Mutating a minibinder against an SseB N-terminal domain protein from Pseudonocardia

Target: MTPPPVVDEIAASARTDPSGPNLVRLWEAVYGLEHWWLLPTGTAEDPRPLVGVVGEQRFLLAFTGRHHVAAFAGARDGAGSAGATAAMTITPADLTGLAPTLAAGGIAGVLFDQGVHDLVAPVTGLSSLWTRFGQAA

Starting binder, 71 residues: MILLAMEFKMKNEDGKERTIFVFAVVPENEEDVEKVIKFMLAYAKKKDDDNKKKKGKWRIVKIKIYIKKIN

This is the structural model for those sequences.
């Protein structure tokens, strides 16, 4: 079930040696995933992904593994909210297609693995990232 | 496009040290580079505040920036 996720290993290597090749490998690993995880808010009938605020800017929170979702949700909620953490999935391609909608909603970008690996992509960079690192490439 | 990593070394009043890494991608234009750098600085400060209540203020004592331009 849980060999170490490739993203986690590569991110650790990039923190040890943030060379150009390791930075490339990190984003390749992130975009090589079949799905990214989002935290739902709202109702079960109308779930919406959680948005965080950094400074005065809003970011869509995304995660490269379900364990990072669970860790983030547990840290925010404290006790009593354990059990199965609800999560939504989205493909990298579909999230890229949402870039105009995110921008219109005042979302400045996507923050991956908040508190763990801390990767950020501005909304204006999503198309370029997909072109360079998406599975079609 | 530009891949960035910023490494922030921080100290508090007790002399304790922390290192924070933030990774980012930047489209190639001056306005986006500036915005992303400002975000990374704000994020490092926010992460410090959230990480702990108080134990003295944390201050950035060193910044390293790592850059890789790709096509």
């Amino acid at each position: 079930m849980t060999p170490p996720p490739v993203v986690d290993e590569i991110a650790a290597s990039a923190r040890t040696d943030p060379s150009g090749p390791n930075l490339v490998r990190l984003w390749e690993a992130v975009y090589g995933l079949e799905h990214w995880w989002l935290l739902p808010t709202g109702t079960a009938e109308d779930p919406r992904p959680l948005v965080g605020v950094v400074g005065e800017q809003r970011f869509l929170l995304a995660f490269t593994g379900r364990h990072h979702v669970a860790a983030f949700a547990g840290a925010r909620d404290g006790a009593g909210s354990a059990g199965a953490t609800a999560a939504m999935t989205i493909t990298p391609a579909d999230l890229t297609g949402l870039a105009p909608t995110l921008a219109a909603g005042g979302i400045a970008g996507v923050l991956f693995d908040q508190g763990v690996h801390d990767l950020v992509a501005p909304v204006t960079g999503l198309s370029s990232l997909w072109t360079r690192f998406g599975q079609a490439a | 496009m530009i891949l960035l990593a910023m490494e922030f070394k921080m100290k508090n009043e007790d002399g304790k040290e922390r290192t924070i890494f933030v990774f980012a991608v930047v489209p190639e234009n001056e306005e986006d580079v500036e915005k992303v750098i400002k975000f990374m600085l704000a994020y490092a400060k926010k992460k410090d505040d959230d990480n702990k209540k108080k134990k003295g203020k944390w201050r950035i004592v060193k910044i390293k920036i790592y850059i890789k331009k790709i096509n």

The site on this SseB N-terminal domain-containing protein was an exposed strand edge with hydrophobic surface on both sides. The binder's second strand paired with the backbone of target D118 and V120. On one side, the binder's sheet covered helical residues including target R15, L23, W27 and L129. On the other, its helix lay against target V54, F59 and L111.

All structures and outcomes here were computed, and none was measured in the lab. Each mutant was made from, and compared with, the best design so far, which I call the reference. Mutations always refer to binder residues.

1. If you made A24->V and K52->M in the starting binder, predicted binding stayed about the same. On the second strand, valine rested against target V120, which alanine had only grazed. Helix position 52 had no lasting target contact with either side chain. Neither mutation was kept.

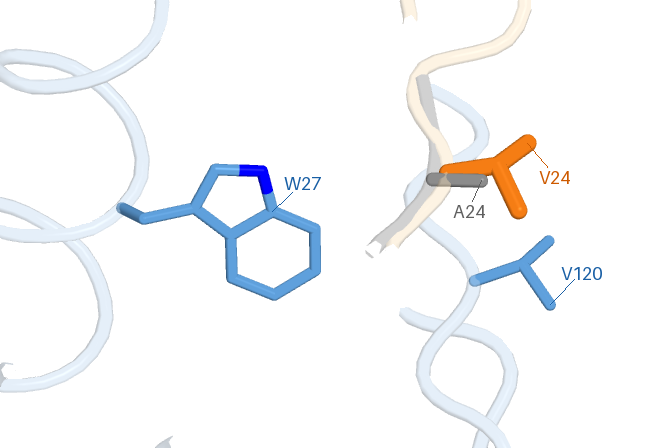
A24->V beside target W27 and V120, with the old side chain gray, the new one orange and target residues blue, as in all the close-ups. Dashes in these pictures mark polar contacts in a single prediction; the text follows the consensus of the predictions, so the two can differ.

2. In terms of predicted binding, F21->Y was neither a gain nor a loss. This second-strand ring had lain against target R15 and P18. Tyrosine stayed on R15 and hydrogen-bonded to its backbone but left P18, possibly an even trade. The reference kept F21.

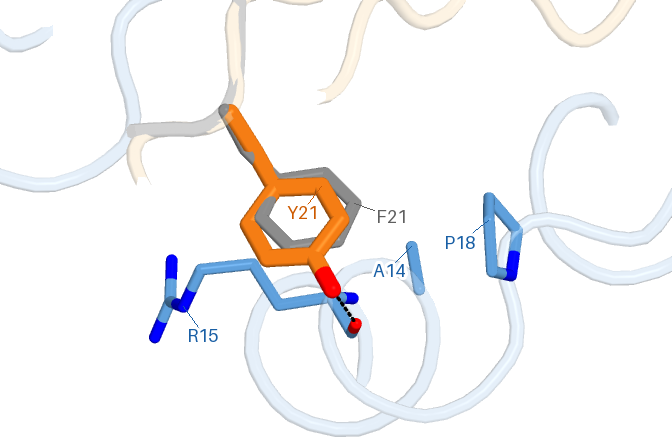
F21->Y with target A14, R15 and P18.

3. With P27->F and Y43->W, the binder's modelled affinity fell. In the loop, phenylalanine extended proline's contact with target G125 to P122, S128 and L129. On the helix, tryptophan still touched target V54 and D118, but lost tyrosine's packing on L111 and Q114 and its hydrogen bonds to G115 and D118. Either larger ring may have fitted poorly, and both were dropped.

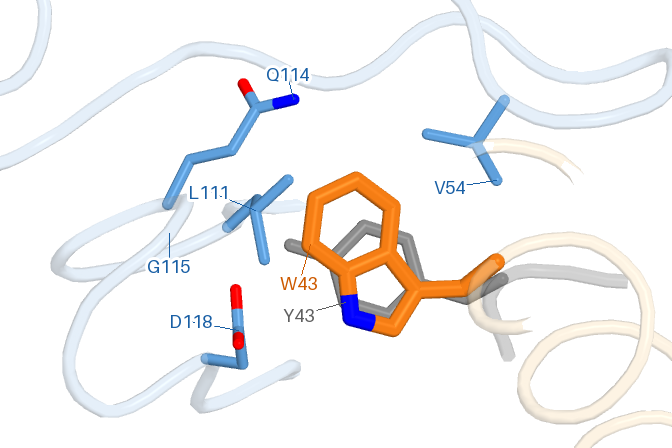
Y43->W with target V54, L111, Q114, G115 and D118.

4. If you made Y43->H instead, predicted binding held about level. Histidine kept the packing on target V54 and D118 and the hydrogen bond to D118, while losing L111, Q114 and G115. A smaller ring apparently sufficed, though it gave no reason to replace tyrosine.

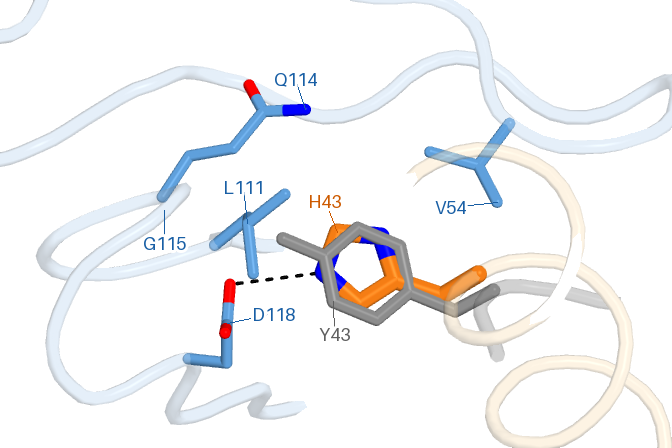
Y43->H with target V54, L111, Q114, G115 and D118.

5. For computed binding, Y43->F was about even with the reference. Removing the hydroxyl removed the hydrogen bonds, but the ring still sat on target V54, L111 and D118. Together with the histidine result, this suggested that ring packing mattered more than those bonds. Y43 stayed.

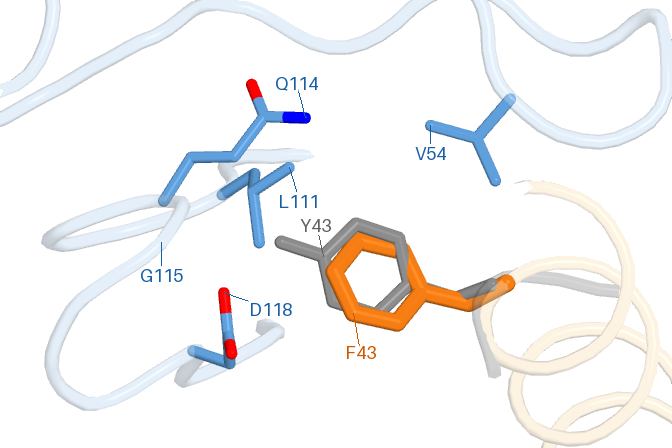
Y43->F with target V54, L111, Q114, G115 and D118.

6. When K47->I modified the helix, predicted affinity rose. Lysine had formed a salt bridge with target D118, whereas isoleucine made no persistent contact. Elsewhere, binder V26, K68 and I70 picked up target P122, S19 and V24, respectively, while binder L3 left W27 and I70 left F133. The contacts offered no clear explanation, though exposed salt bridges often contribute little and the binder may have settled differently. This mutant became the reference.

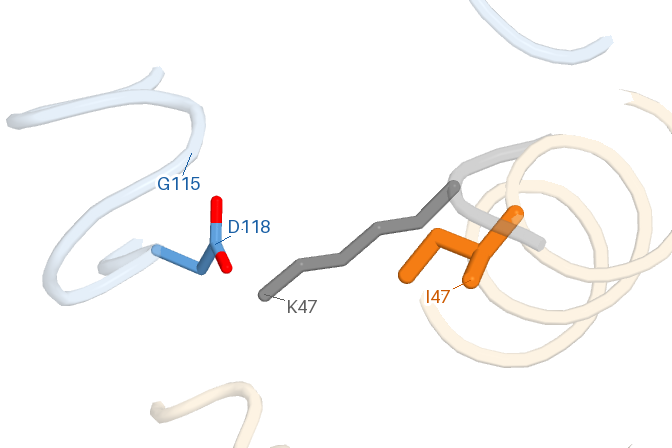
K47->I with target G115 and D118.

7. If you made V22->I and F39->Y in this new reference, predicted binding went down. Isoleucine brought strand position 22 into fuller contact with target D118. On the helix, F39 had occupied the patch of target V54, F59, L111 and V120, and tyrosine kept all but L111. A hydroxyl may be unwelcome on such a greasy surface, but the mutations were not separated. Both were discarded.

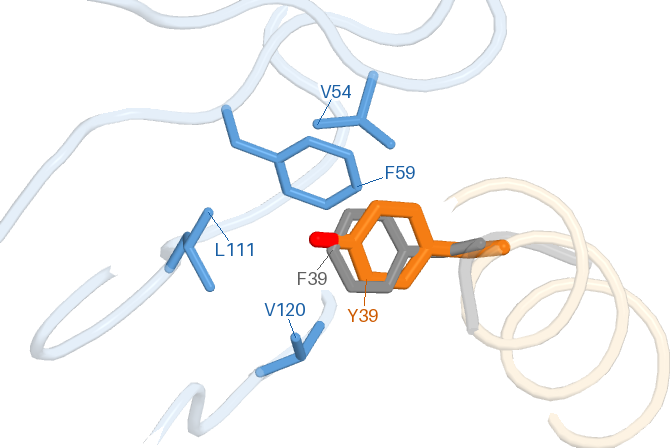
F39->Y with target V54, F59, L111 and V120.

8. In terms of predicted binding, F23->L with Y66->F was a large step backward. From the second strand, F23 had filled a pocket of target A14, R15, L23, L26 and L119. Leucine preserved the backbone pairing but reached only L23 and L119. On the third strand, position 66 stayed on target P18. The underfilled pocket seemed the likelier cause, although Y66->F could have contributed. Neither was retained.

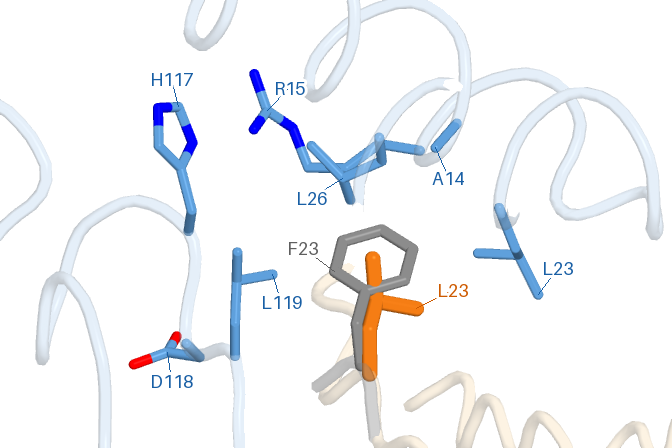
F23->L with target A14, R15, L23, L26 and L119.

9. With A24->V on its own, modelled affinity held steady. This time valine merely brushed target V120, much as alanine had. Other contacts were reshuffled, with binder P27 taking up target P122 as binder V26 and V36 left it. The extra bulk seemed to offer little, and A24 remained.

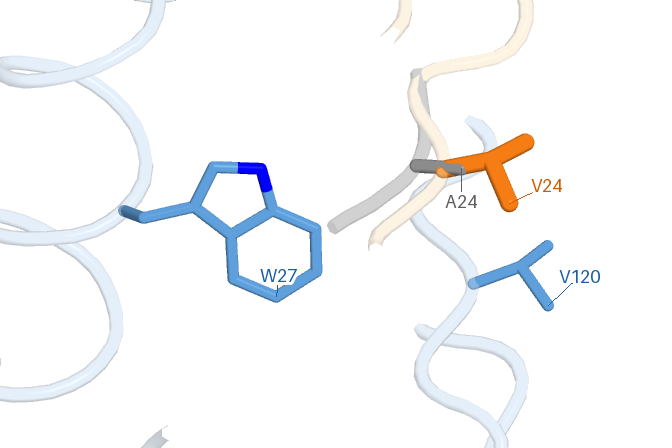
A24->V with target W27 and V120.

10. If you made F23->Y and F39->I, predicted binding declined. Tyrosine kept most of the pocket contacts and the strand pairing, but lost target R15. Isoleucine touched target Q57 and F59 and gave up V54, L111 and V120. A hydroxyl in a mostly nonpolar pocket or poorer coverage of the patch could each have been responsible. The reference was unchanged.

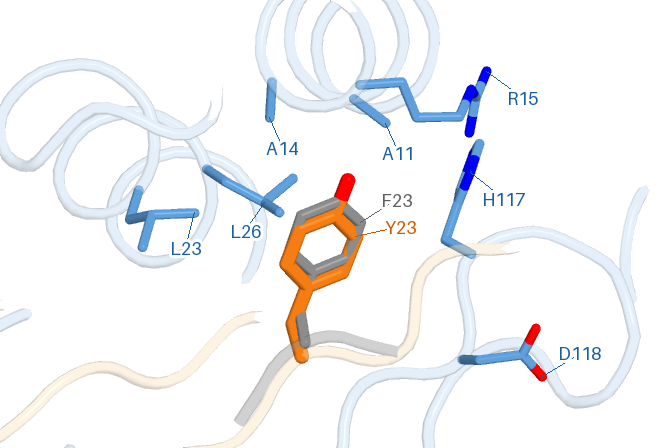
F23->Y with target A14, R15, L23 and L26.

11. For computed binding, A24->M with V36->L was no real gain or loss. Methionine reached target V120, while leucine on the helix lost valine's contact with target P122. Binder P27 touched P122 instead. The effects may have cancelled, or both positions may simply have been tolerant. Neither mutation was carried forward.

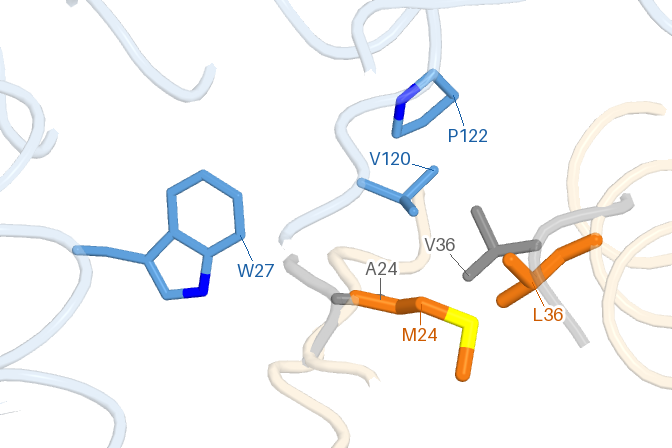
A24->M and V36->L with target W27, V120 and P122.

12. Under F39->M alone, predicted affinity fell. Methionine held on to target F59 and V120 but lost V54 and L111. Since it is also hydrophobic, greasiness was evidently not enough. The patch seemed to prefer a broad, nonpolar ring, which also fitted the mutants carrying tyrosine and isoleucine there. F39 was retained.

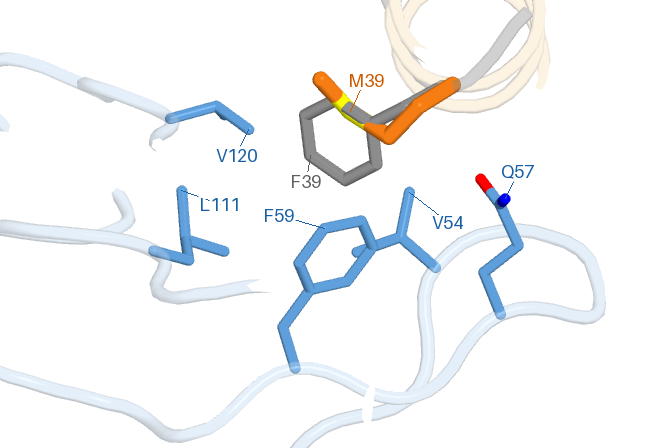
F39->M with target V54, Q57, F59, L111 and V120.

13. If you made A5->G and Y43->S, predicted binding dropped sharply. On the first strand, glycine nearly lost alanine's contact with target L23. Serine only skimmed target V54 and lost both the packing and the hydrogen bond at D118. Each mutation removed contact surface, and glycine can also destabilize a strand, so the blame could not be assigned. Both were rejected.

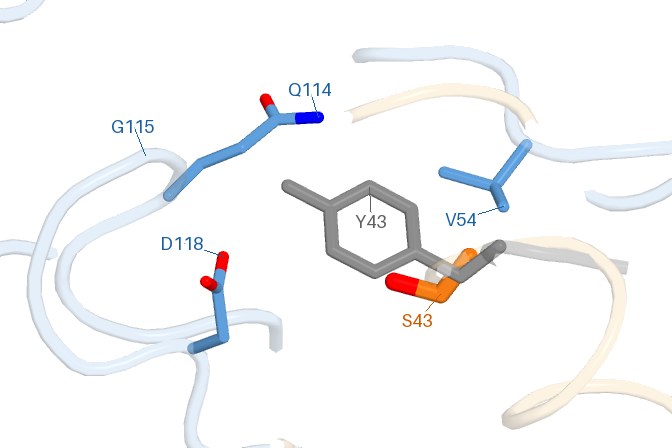
Y43->S with target V54, Q114, G115 and D118.

14. In terms of modelled binding, A5->I with Y43->R was far behind the reference. Isoleucine touched target L23 as alanine had. Arginine formed a salt bridge with target D118 but lost the ring's packing on V54 and D118. The charge pair may have been a poor substitute for a ring, or isoleucine may have crowded the sheet against the target. Neither was kept.

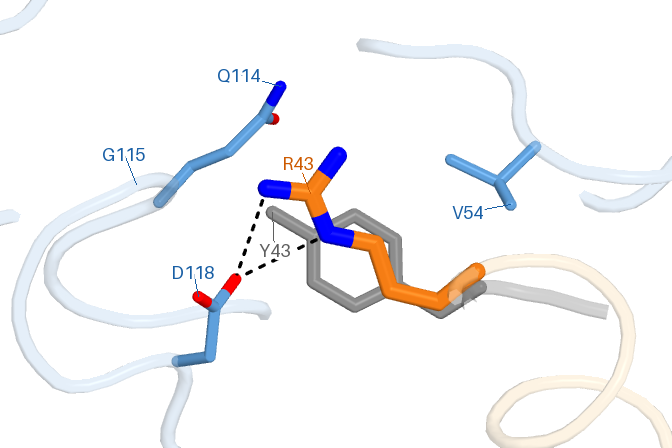
Y43->R with target V54, Q114, G115 and D118.

15. With V36->M in the helix, predicted affinity barely moved. Methionine kept target P122 and also reached V120, while binder D32 lost a hydrogen bond to target T124. As in the leucine mutant, position 36 appeared to accept a larger hydrophobic side chain without benefit. V36 stayed.

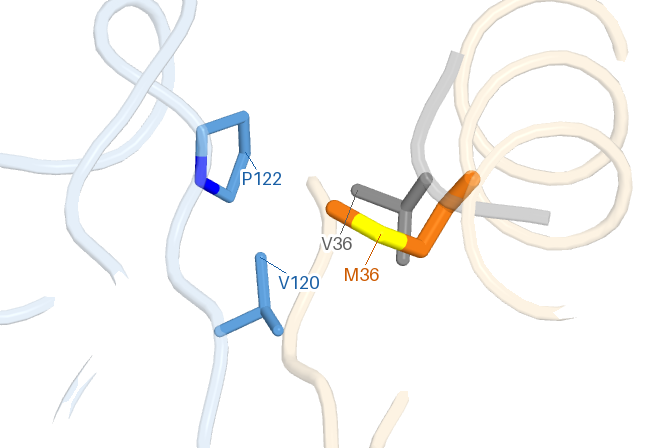
V36->M with target V120 and P122.

16. If you made F23->T, predicted binding went down. Threonine hydrogen-bonded to target W27 and kept its own backbone pairing, but lost all of phenylalanine's pocket packing. Binder V25 also lost its backbone bond to target V120. This single mutation suggested that a small polar group could not replace a ring filling the pocket, and it was discarded.

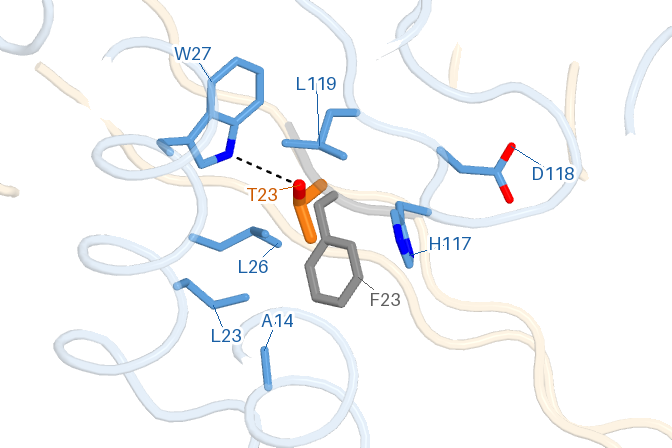
F23->T with target A14, L23, L26, W27 and L119.

17. For predicted binding, I20->R with V25->A was an improvement over the reference. Both lay on the second strand. Isoleucine had hardly reached target D118, whereas arginine formed a salt bridge with it. Alanine kept valine's contacts with target W27 and L129 and its backbone bond to V120. Binder M1 and I70 also gained target F133, and binder L3 regained W27. The charge pair may have helped, or the smaller side chain may have let the sheet sit closer. Neither was tested alone, and the pair became the reference.

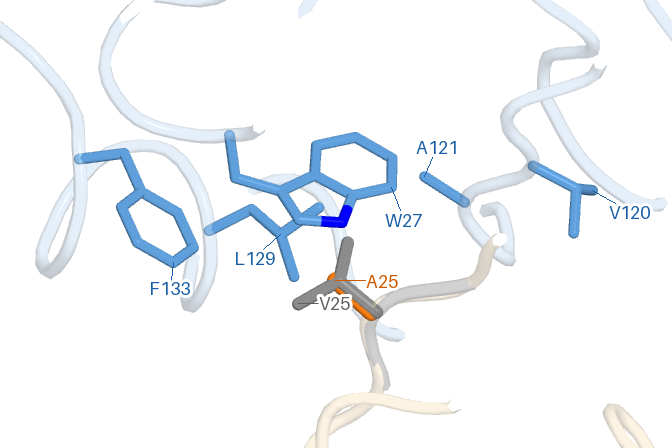
V25->A with target W27, V120, A121, L129 and F133.

18. When F23->W modified that reference, computed affinity held steady. Tryptophan kept all of phenylalanine's contacts, added target P18 and hydrogen-bonded to the backbone of target H117. Unlike leucine, tyrosine and threonine, it still touched target R15. The pocket seemed to have room for a larger ring without rewarding it, so F23 remained.

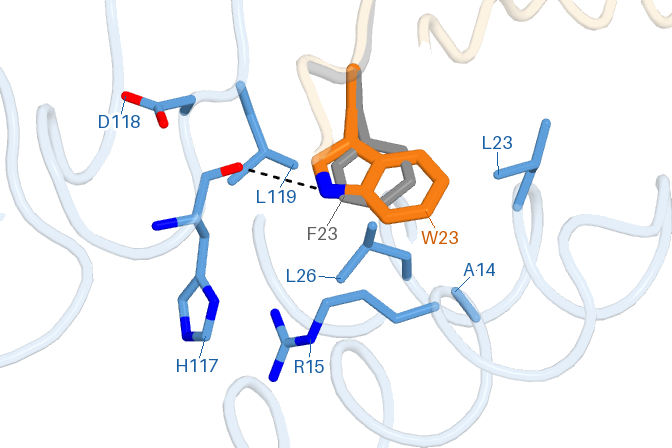
F23->W with target A14, R15, L23, L26, H117 and L119.

19. If you made M10->L, predicted binding stayed put. Neither side chain at this first-strand position had a consistent target contact, so a conservative hydrophobic swap presumably had little to disturb. It was not carried forward.

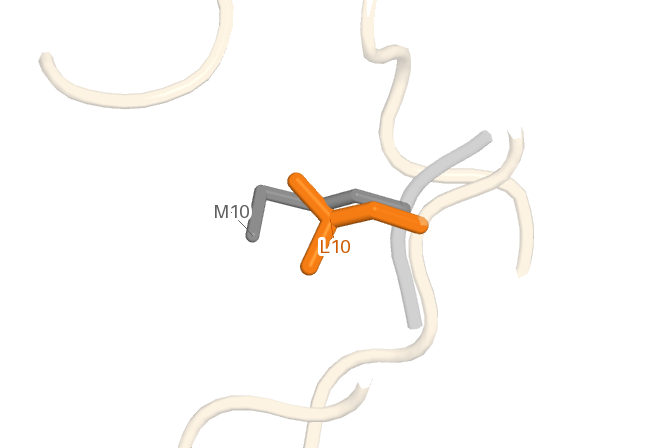
M10->L, with no target residue close enough to be drawn.

The best design overall was mutant 17, carrying I20->R, V25->A and K47->I. Its predicted binding was far better than the starting binder's, and its interface was modelled with confidence.

Final binder: MILLAMEFKMKNEDGKERTRFVFAAVPENEEDVEKVIKFMLAYAKKIDDDNKKKKGKWRIVKIKIYIKKIN

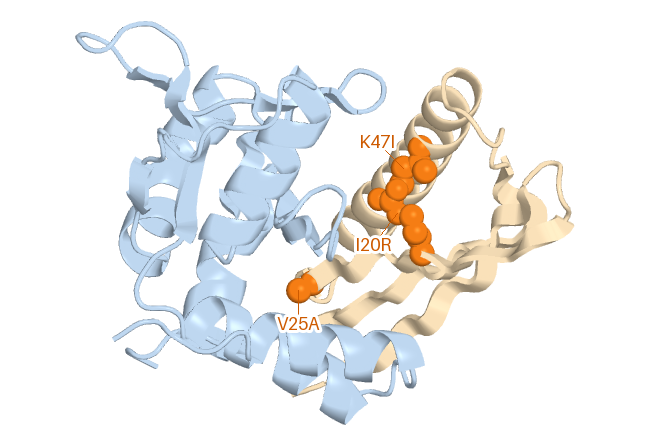
The final complex, with the target pale blue, the binder pale orange and the side chains that differ from the start as orange spheres.

For this target, the predictions favored a strand paired with target D118 and V120, with aromatic side chains on both sides. Binder position 23 wanted phenylalanine or tryptophan in the pocket by target A14, R15, L23, L26 and L119. Position 39 did best with phenylalanine over target V54, F59 and V120. Position 43 accepted tyrosine, phenylalanine or histidine against target V54 and D118. Binder M1, L3 and I70 supplied hydrophobic cover around target V24, W27, L129 and F133.

The predictions also favored isoleucine over lysine at binder position 47, and arginine at 20 together with alanine at 25. A salt bridge to target D118 was no guarantee of success, since removing one accompanied a gain and adding one at position 43 accompanied a large loss. Extra bulk at binder positions 24 and 36 brought no computed benefit. The main thing to avoid was replacing the rings at 23, 39 or 43 with nonaromatic side chains. Tyrosine at 23 or 39, tryptophan at 43 and changes to A5 also looked risky, though they appeared only alongside other mutations.